The starting design is a 125-residue nanobody (VHH) modelled against the GIY-YIG domain of the structure-specific endonuclease subunit SLX1 homolog from Drosophila sechellia. All structures and outcomes here are computational estimates, and none has been measured. Numbering is sequential along each chain.

Target: HFYGVYLLCSQSLDPRYRGKCYVGFTVNPKRRIRQHNLGCDFGGARKTSRKGPWLMVMIVHGFPNNTVALQFEWAWQQPSLSTRLKM

Starting nanobody: DVQLVESGGGLVQPGGSLRLSCAASGRTFSTLNFGWFRQAPGKEREFVVAIFSNGIILDAVSLEGRFTISRDNAKNTVYLQINSLRPEDTAVYYCASAPNLDIISAVFPELWDYWGQGTLVTVSS

Co-folded model of the target and the binder:
Amino acid sequence: HFYGVYLLCSQSLDPRYRGKCYVGFTVNPKRRIRQHNLGCDFGGARKTSRKGPWLMVMIVHGFPNNTVALQFEWAWQQPSLSTRLKM
Amino acid sequence: DVQLVESGGGLVQPGGSLRLSCAASGRTFSTLNFGWFRQAPGKEREFVVAIFSNGIILDAVSLEGRFTISRDNAKNTVYLQINSLRPEDTAVYYCASAPNLDIISAVFPELWDYWGQGTLVTVSS
């Protein structure tokens, strides 16, 4: 089973959004980036809607189950708690 | 100290496959994190993929899943399987290792403690 935690970066030409990042979880990275770039009406997320196009730049995987992956996603979204990301 | 020796580089045609090896010695292999980087002529060293001692993998998505890292604890060896090779994959490939490394920090070459001498992969154009 594939459990991936990924980082998106906005490639928007709008200065408000260019370079903005989003961390998410997926079992299907190709489908998920497509959803984000189509917007929330097509299965994307509200936080990424209309701030695209998005580029998925990194993905962390190999988690034993989705619970561990979701814990990693939460920790990545909280940089002040980054000690949870140390190996 | 850890010593890393890469092998398996060579000349390949586009669309081909190649497996690089990184033999490690000097510390308990299973406790180490490993990464692959590459450096094309005139460019900075670029992160490819990393595998951590707990089995977690960090991939650079721009490489489209064509690069697969694995480790064999019995042989103290890390592998890089490269599929669907393209001329832009031409580079010197370096194996790196570190006993302690944050997963997200693995993309930064300066945070890895040990490096091999590299192995050249050339993809004909």
């Amino acid at each position: 089973h594939f459990y991936g935690v990924y980082l998106l970066c906005s490639q928007s030409l709008d200065p408000r959004y260019r370079g903005k990042c989003y961390v998410g979880f997926t079992v299907n990275p190709k489908r998920r980036i497509r959803q984000h770039n189509l917007g929330c009406d097509f299965g994307g997320a509200r936080k990424t809607s209309r701030k695209g196009p998005w580029l998925m730049v990194m993905i962390v995987h190999g988690f034993p189950n989705n619970t561990v992956a979701l814990q990693f996603e939460w920790a990545w979204q909280q940089p002040s708690l980054s000690t949870r990301l140390k190996m | 100290d850890v010593q890393l020796v890469e092998s398996g580089g060579g000349l390949v045609q586009p669309g081909g496959s190649l497996r690089l090896s990184c033999a490690a010695s000097g510390r308990t292999f299973s406790t180490l994190n490993f990464g692959w980087f590459r450096q094309a002529p005139g460019k900075e060293r670029e992160f490819v993929v990393a595998i951590f001692s707990n089995g977690i993998i960090l991939d650079a998505v721009s490489l489209e899943g064509r690069f697969t890292i694995s480790r064999d604890n019995a042989k103290n060896t890390v592998y890089l399987q490269i599929n669907s090779l393209r001329p832009e994959d031409t580079a010197v490939y370096y194996c790196a290792s570190a006993p302690n490394l944050d997963i997200i920090s693995a993309v930064f070459p300066e945070l890895w403690d040990y490096w091999g001498q590299g192995t050249l992969v050339t993809v004909s154009s």

CDR2 and the adjoining framework lie along a target strand. Binder Ile57, Asp59 and Val61 make backbone hydrogen bonds with target His61, Ile59 and Val57, respectively, and binder Asp59 also hydrogen-bonds to target His61. Binder Ile56 rests against target Phe63, and binder Leu58 against target Met58. From CDR3, Ile103 meets target Val60 and Phe72, while Ile104 meets the target's helical residues Phe72, Trp76 and Leu85.

## Round 1: I56L, I57M, D59V

Together, the CDR2 mutations I56L, I57M and D59V come out far behind the starting design in the prediction. The variant cannot be placed reliably on the target, so there are no new contacts to read. Valine lacks the polar side chain that binder Asp59 offers target His61, a plausible cause, but this round cannot separate the mutations.

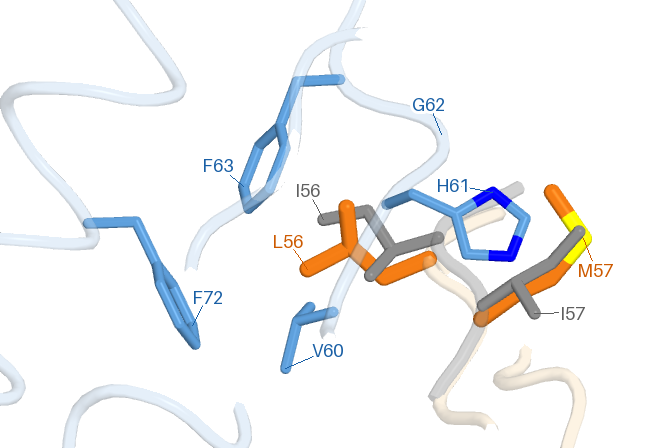
I56L and I57M near target His61, Phe63 and Phe72, with old side chains gray, new ones orange and target residues blue. The close-ups each come from a single predicted structure, whose polar contacts are dashed; only those that persist from model to model count as bonds in the text.

## Round 2: I57M

I57M alone scores about level with the start, which remains the current lead. Methionine keeps isoleucine's backbone hydrogen bond and packing with target His61, and binder Asp59 now leans on that histidine too. A main-chain bond needs no particular side chain, which probably explains the tolerance.

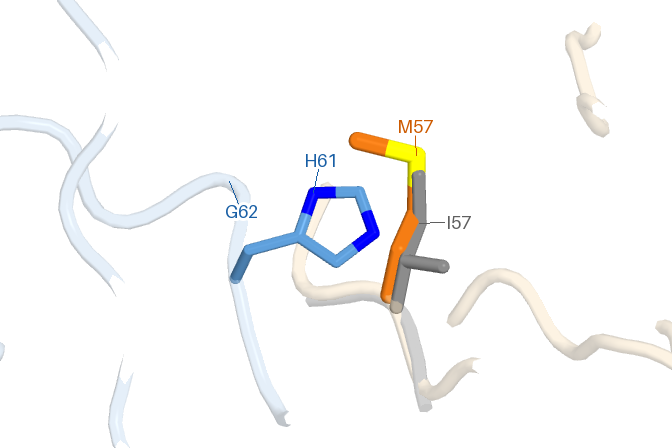
I57M beside target His61 and Gly62.

## Round 3: D59I, I104F

Pairing D59I with I104F is far inferior by the score, and no trustworthy binding pose emerges. Isoleucine cannot reproduce aspartate's polar contact with target His61, while phenylalanine may crowd the spot where binder Ile104 meets target Phe72, Trp76 and Leu85. Either or both could be responsible.

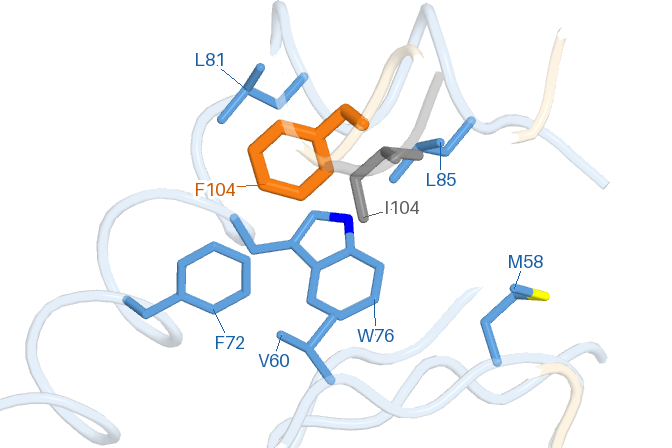
I104F among target Phe72, Trp76 and Leu85.

## Round 4: I103F

With I103F, the design falls far behind in the prediction. Binder Ile103 sits against target Val60 and Phe72, whereas the mutant has no dependable placement. Both side chains are hydrophobic, so shape is the likely problem: a broad, rigid ring may not fit here.

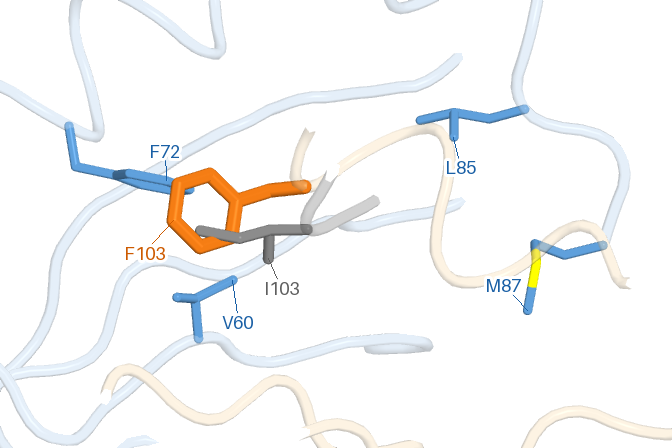
I103F facing target Val60, Phe72, Leu85 and Met87.

## Round 5: N100R, V107T

N100R plus V107T, both in CDR3, comes out ahead in the prediction and becomes the current lead. Binder Arg100 only grazes target Met87, where asparagine had no stable contact, and binder Thr107 brushes target Met58 much as valine did.

The gains appear between these positions. Binder Leu101 and Ile103 form backbone hydrogen bonds with target Met87 and Leu85, respectively, and binder Asp102 forms a salt bridge with target Lys86. The mutations may help the loop settle along the end of the target chain, though neither can be credited alone.

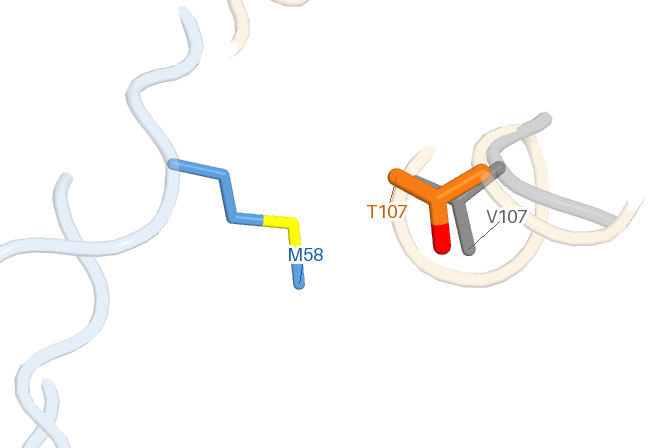
V107T next to target Met58.

## Round 6: D102N

D102N leaves the score essentially unchanged and is not kept. The salt bridge to target Lys86 disappears, and the neutral asparagine instead lies against target Leu85 and Lys86. The charge pair seems dispensable, perhaps because its attraction barely repays the cost of stripping water from the charges.

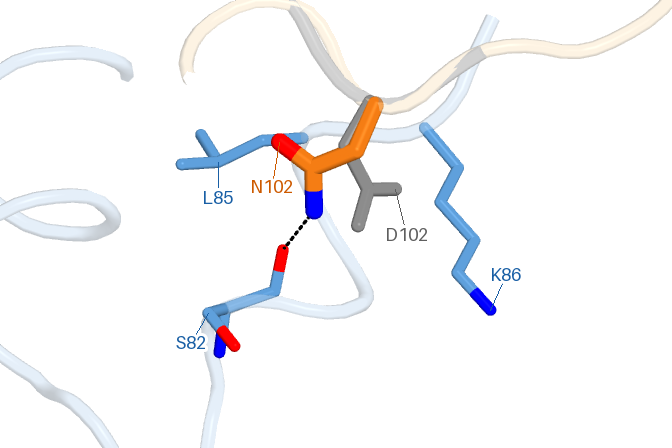
D102N near target Ser82, Leu85 and Lys86.

## Round 7: I103T

By the score, I103T is far inferior to the current lead. Threonine still touches target Val60 and Phe72, keeps the backbone bond with target Leu85 and even adds a hydrogen bond to that residue's main chain. However, it loses target Met87. Binder Asp102 also loses its salt bridge, and binder Ile104 its contact with target Leu85. An extra hydrogen bond apparently cannot make up for a smaller, polar side chain in this greasy spot.

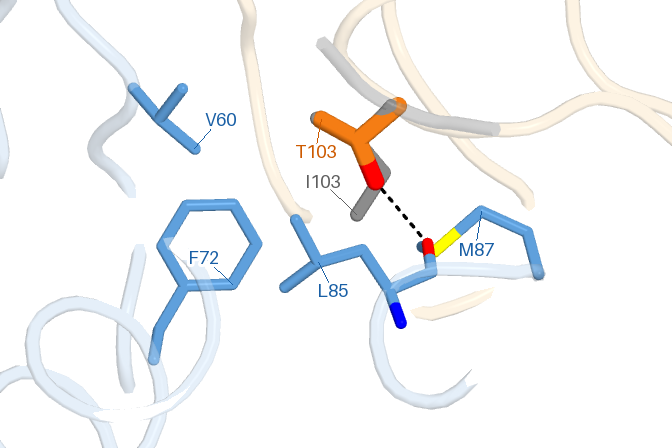
I103T among target Val60, Phe72, Leu85 and Met87.

## Round 8: D59Y

D59Y lands far behind the current lead in the prediction. Aspartate pairs with the backbone of target Ile59 and hydrogen-bonds to target His61, but with tyrosine no credible complex is found. This single mutation suggests that a compact polar residue matters here, which also fits rounds 1 and 3.

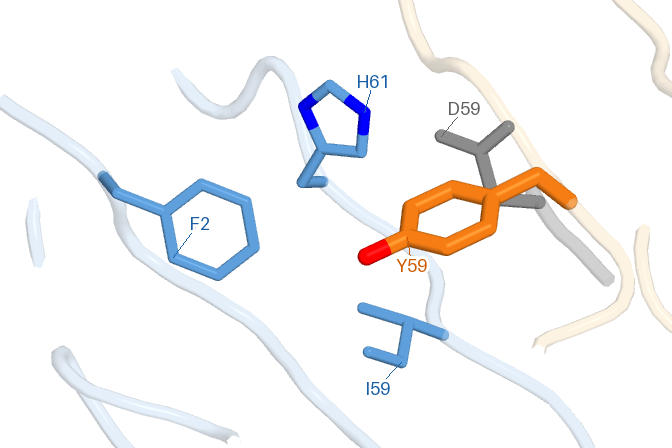
D59Y beside target Phe2, Ile59 and His61.

## Round 9: I56L

On its own, I56L is superior by the score and joins the current lead. Isoleucine reaches only target Phe63, while leucine also contacts target Val60, Gly62 and Phe72. The residues are the same size, but leucine branches one carbon farther from the backbone, which probably lets it fill this hydrophobic patch better. With I57M neutral, suspicion for round 1 now falls mainly on D59V.

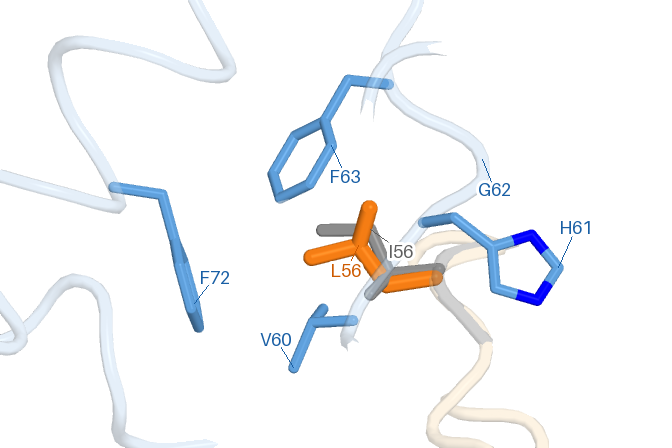
I56L against target Val60, Gly62, Phe63 and Phe72.

## Round 10: I57M, D102N

Combining I57M and D102N roughly ties with the current lead, so neither is carried forward. Binder Met57 preserves the contacts with target His61, and binder Asn102 trades the salt bridge with target Lys86 for packing against target Leu85. Mutations that are neutral separately stay neutral together here.

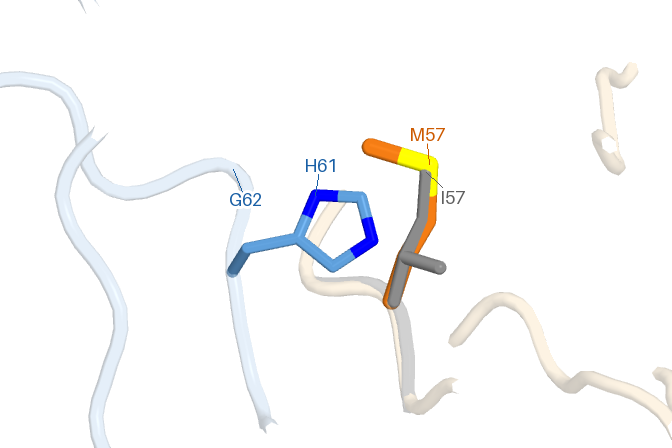
I57M alongside target His61 and Gly62.

## Round 11: S53L, L56F, I104Y

The set S53L, L56F and I104Y comes out far behind in the prediction. Binder Leu53 skims target Met87, as serine did. Binder Phe56 keeps target Phe63 and Phe72 and reaches target Val68, but gives up target Val60 and Gly62. Binder Tyr104 retains target Trp76 and Leu85. Elsewhere, binder Thr107 settles onto target Met58 and the salt bridge to target Lys86 breaks. The rings may be too bulky for this surface, although the blame cannot be divided.

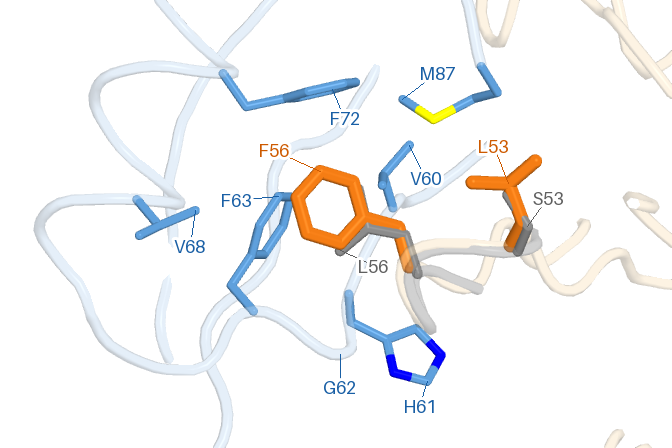
L56F and S53L with target Val60, Phe63, Val68, Phe72 and Met87.

## Round 12: I57L, R100F, D102Q

Introducing I57L, R100F and D102Q gives a design that is far inferior by the score. Binder Leu57 holds target His61 as before, but binder Phe100 and Gln102 make no lasting contact, ending the light touch on target Met87 and the salt bridge. Binder Phe52 and Asn54 also come off target Met87, and binder Leu56 off target Gly62. Since losing the salt bridge is tolerated in round 6, a wider disturbance of the loops seems the likelier explanation.

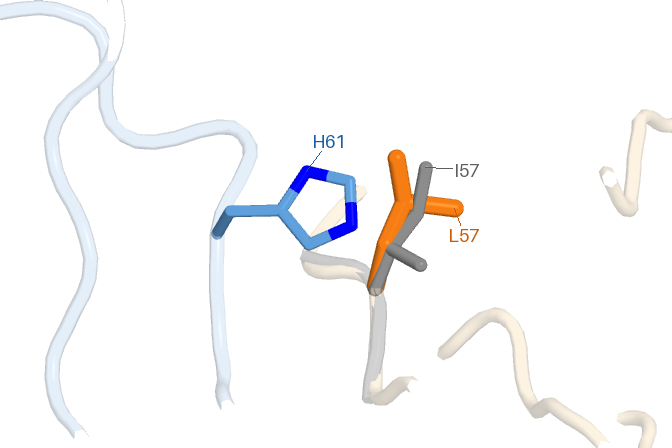
I57L next to target His61.

## Round 13: L56I, P99L, I104L

L56I, P99L and I104L together fall behind the current lead in the prediction. Binder Ile56 retreats to target Phe63 alone. Binder Leu99, like proline, hardly reaches target Met87, while binder Leu104 keeps target Trp76 and Leu85 and adds target Phe72. Along the strand, hydrogen bonds vanish between binder Asp59 and target His61, and between binder Val61 and target Val57. A looser CDR2 could account for the result.

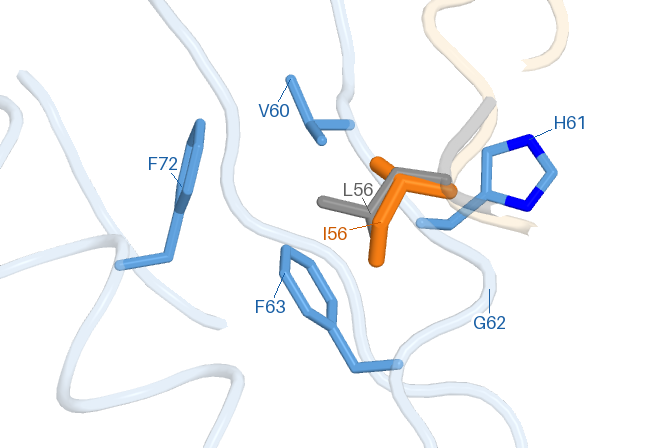
L56I near target Val60, Gly62, Phe63 and Phe72.

## Round 14: G55Y, L101I, D102N

With G55Y, L101I and D102N, the design comes out ahead in the prediction, and all three enter the current lead. Binder Tyr55 lightly touches target His61, where glycine had no steady partner, and binder Ile101 keeps the backbone bond with target Met87. Binder Asn102 replaces the salt bridge with a hydrogen bond to the backbone of target Ser82 and packing against target Leu85. Binder Ile104 also picks up target Phe72. Because D102N is neutral in earlier rounds, the gain probably needs at least one of its companions.

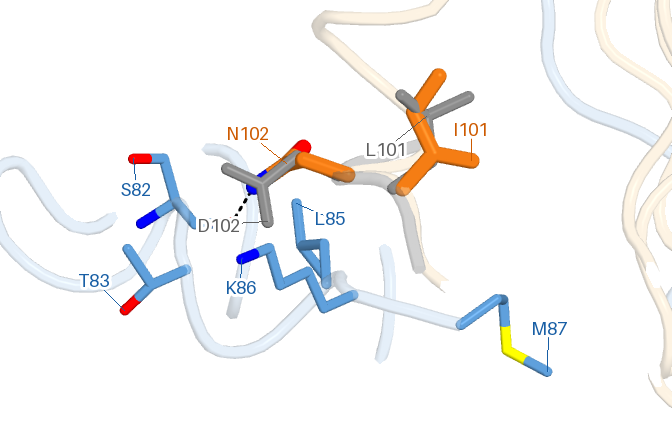
L101I and D102N along target Ser82, Leu85, Lys86 and Met87.

## Round 15: I57M

In this background, I57M again scores on a par with the current lead and is left out. The backbone bond and packing with target His61 persist. Binder Leu58 gains contact with target Val60, and binder Asp59 packs against target His61, so added contacts need not mean a better prediction.

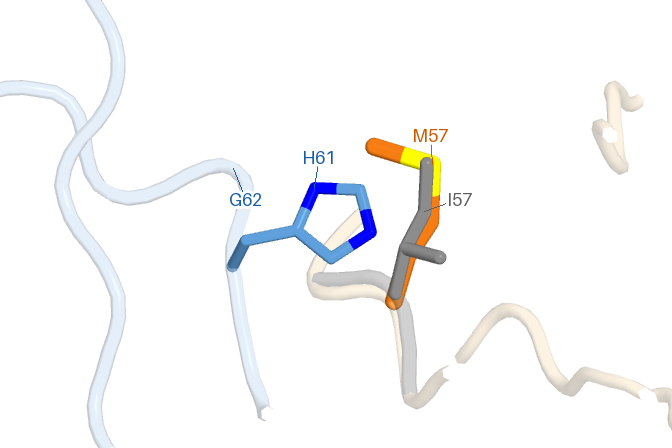
I57M with target His61 and Gly62.

## Round 16: L56I

The reversion L56I is inferior by the score, so leucine stays. Isoleucine keeps target Phe63 but loses target Val60, Gly62 and Phe72. This mirrors round 9 and supports the inference that the position of the branch matters.

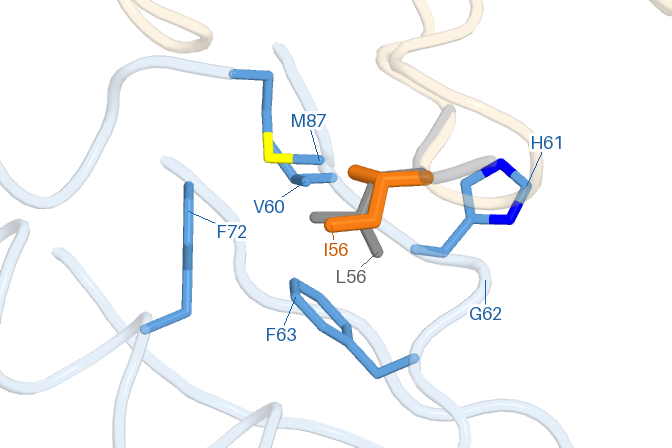
L56I facing target Val60, Gly62, Phe63 and Phe72.

## The resulting design

The best design overall is the one from round 14, carrying G55Y, I56L, N100R, L101I, D102N and V107T. It comes out far ahead of the start in the prediction, with a confidently modelled interface.

Final nanobody: DVQLVESGGGLVQPGGSLRLSCAASGRTFSTLNFGWFRQAPGKEREFVVAIFSNYLILDAVSLEGRFTISRDNAKNTVYLQINSLRPEDTAVYYCASAPRINIISATFPELWDYWGQGTLVTVSS

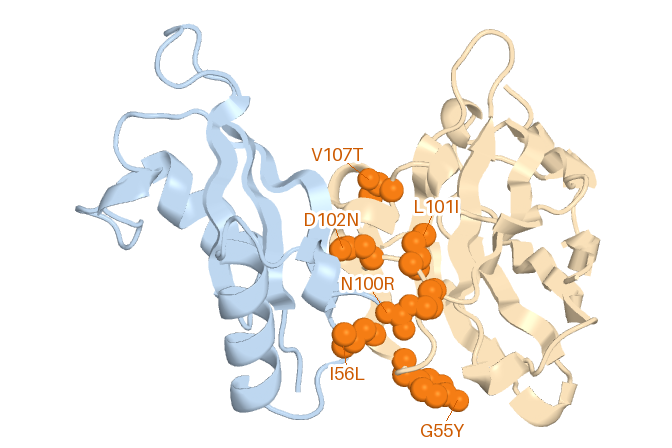
The whole final complex, with the target pale blue, the binder pale orange and side chains that differ from the start as orange spheres.

The predictions favor a binder that pairs its backbone with two stretches of this target. Binder positions 57, 59 and 61 follow the strand from target His61 to Val57, while binder positions 101 and 103 hold target Met87 and Leu85. Binder position 57 accepts isoleucine or methionine, but position 59 is best left as aspartate, within hydrogen-bonding reach of target His61.

On the hydrophobic surface formed by target Val60, Phe63, Phe72, Trp76 and Leu85, the predictions favor branched aliphatic side chains: binder Leu56, Ile103 and Ile104. Charge pairing appears secondary, since binder position 102 takes aspartate or asparagine. Binder Arg100 belongs to the favored combination, but it is never tested alone and ends up near the like charge of target Lys86, so its role is uncertain.

On the binder, the predictions argue against isoleucine at 56, tyrosine at 59, and either phenylalanine or threonine at 103. Aromatic rings at 56 or 104, valine or isoleucine at 59, and Phe100 with Gln102 also look worth avoiding, though that evidence comes only from combined mutations.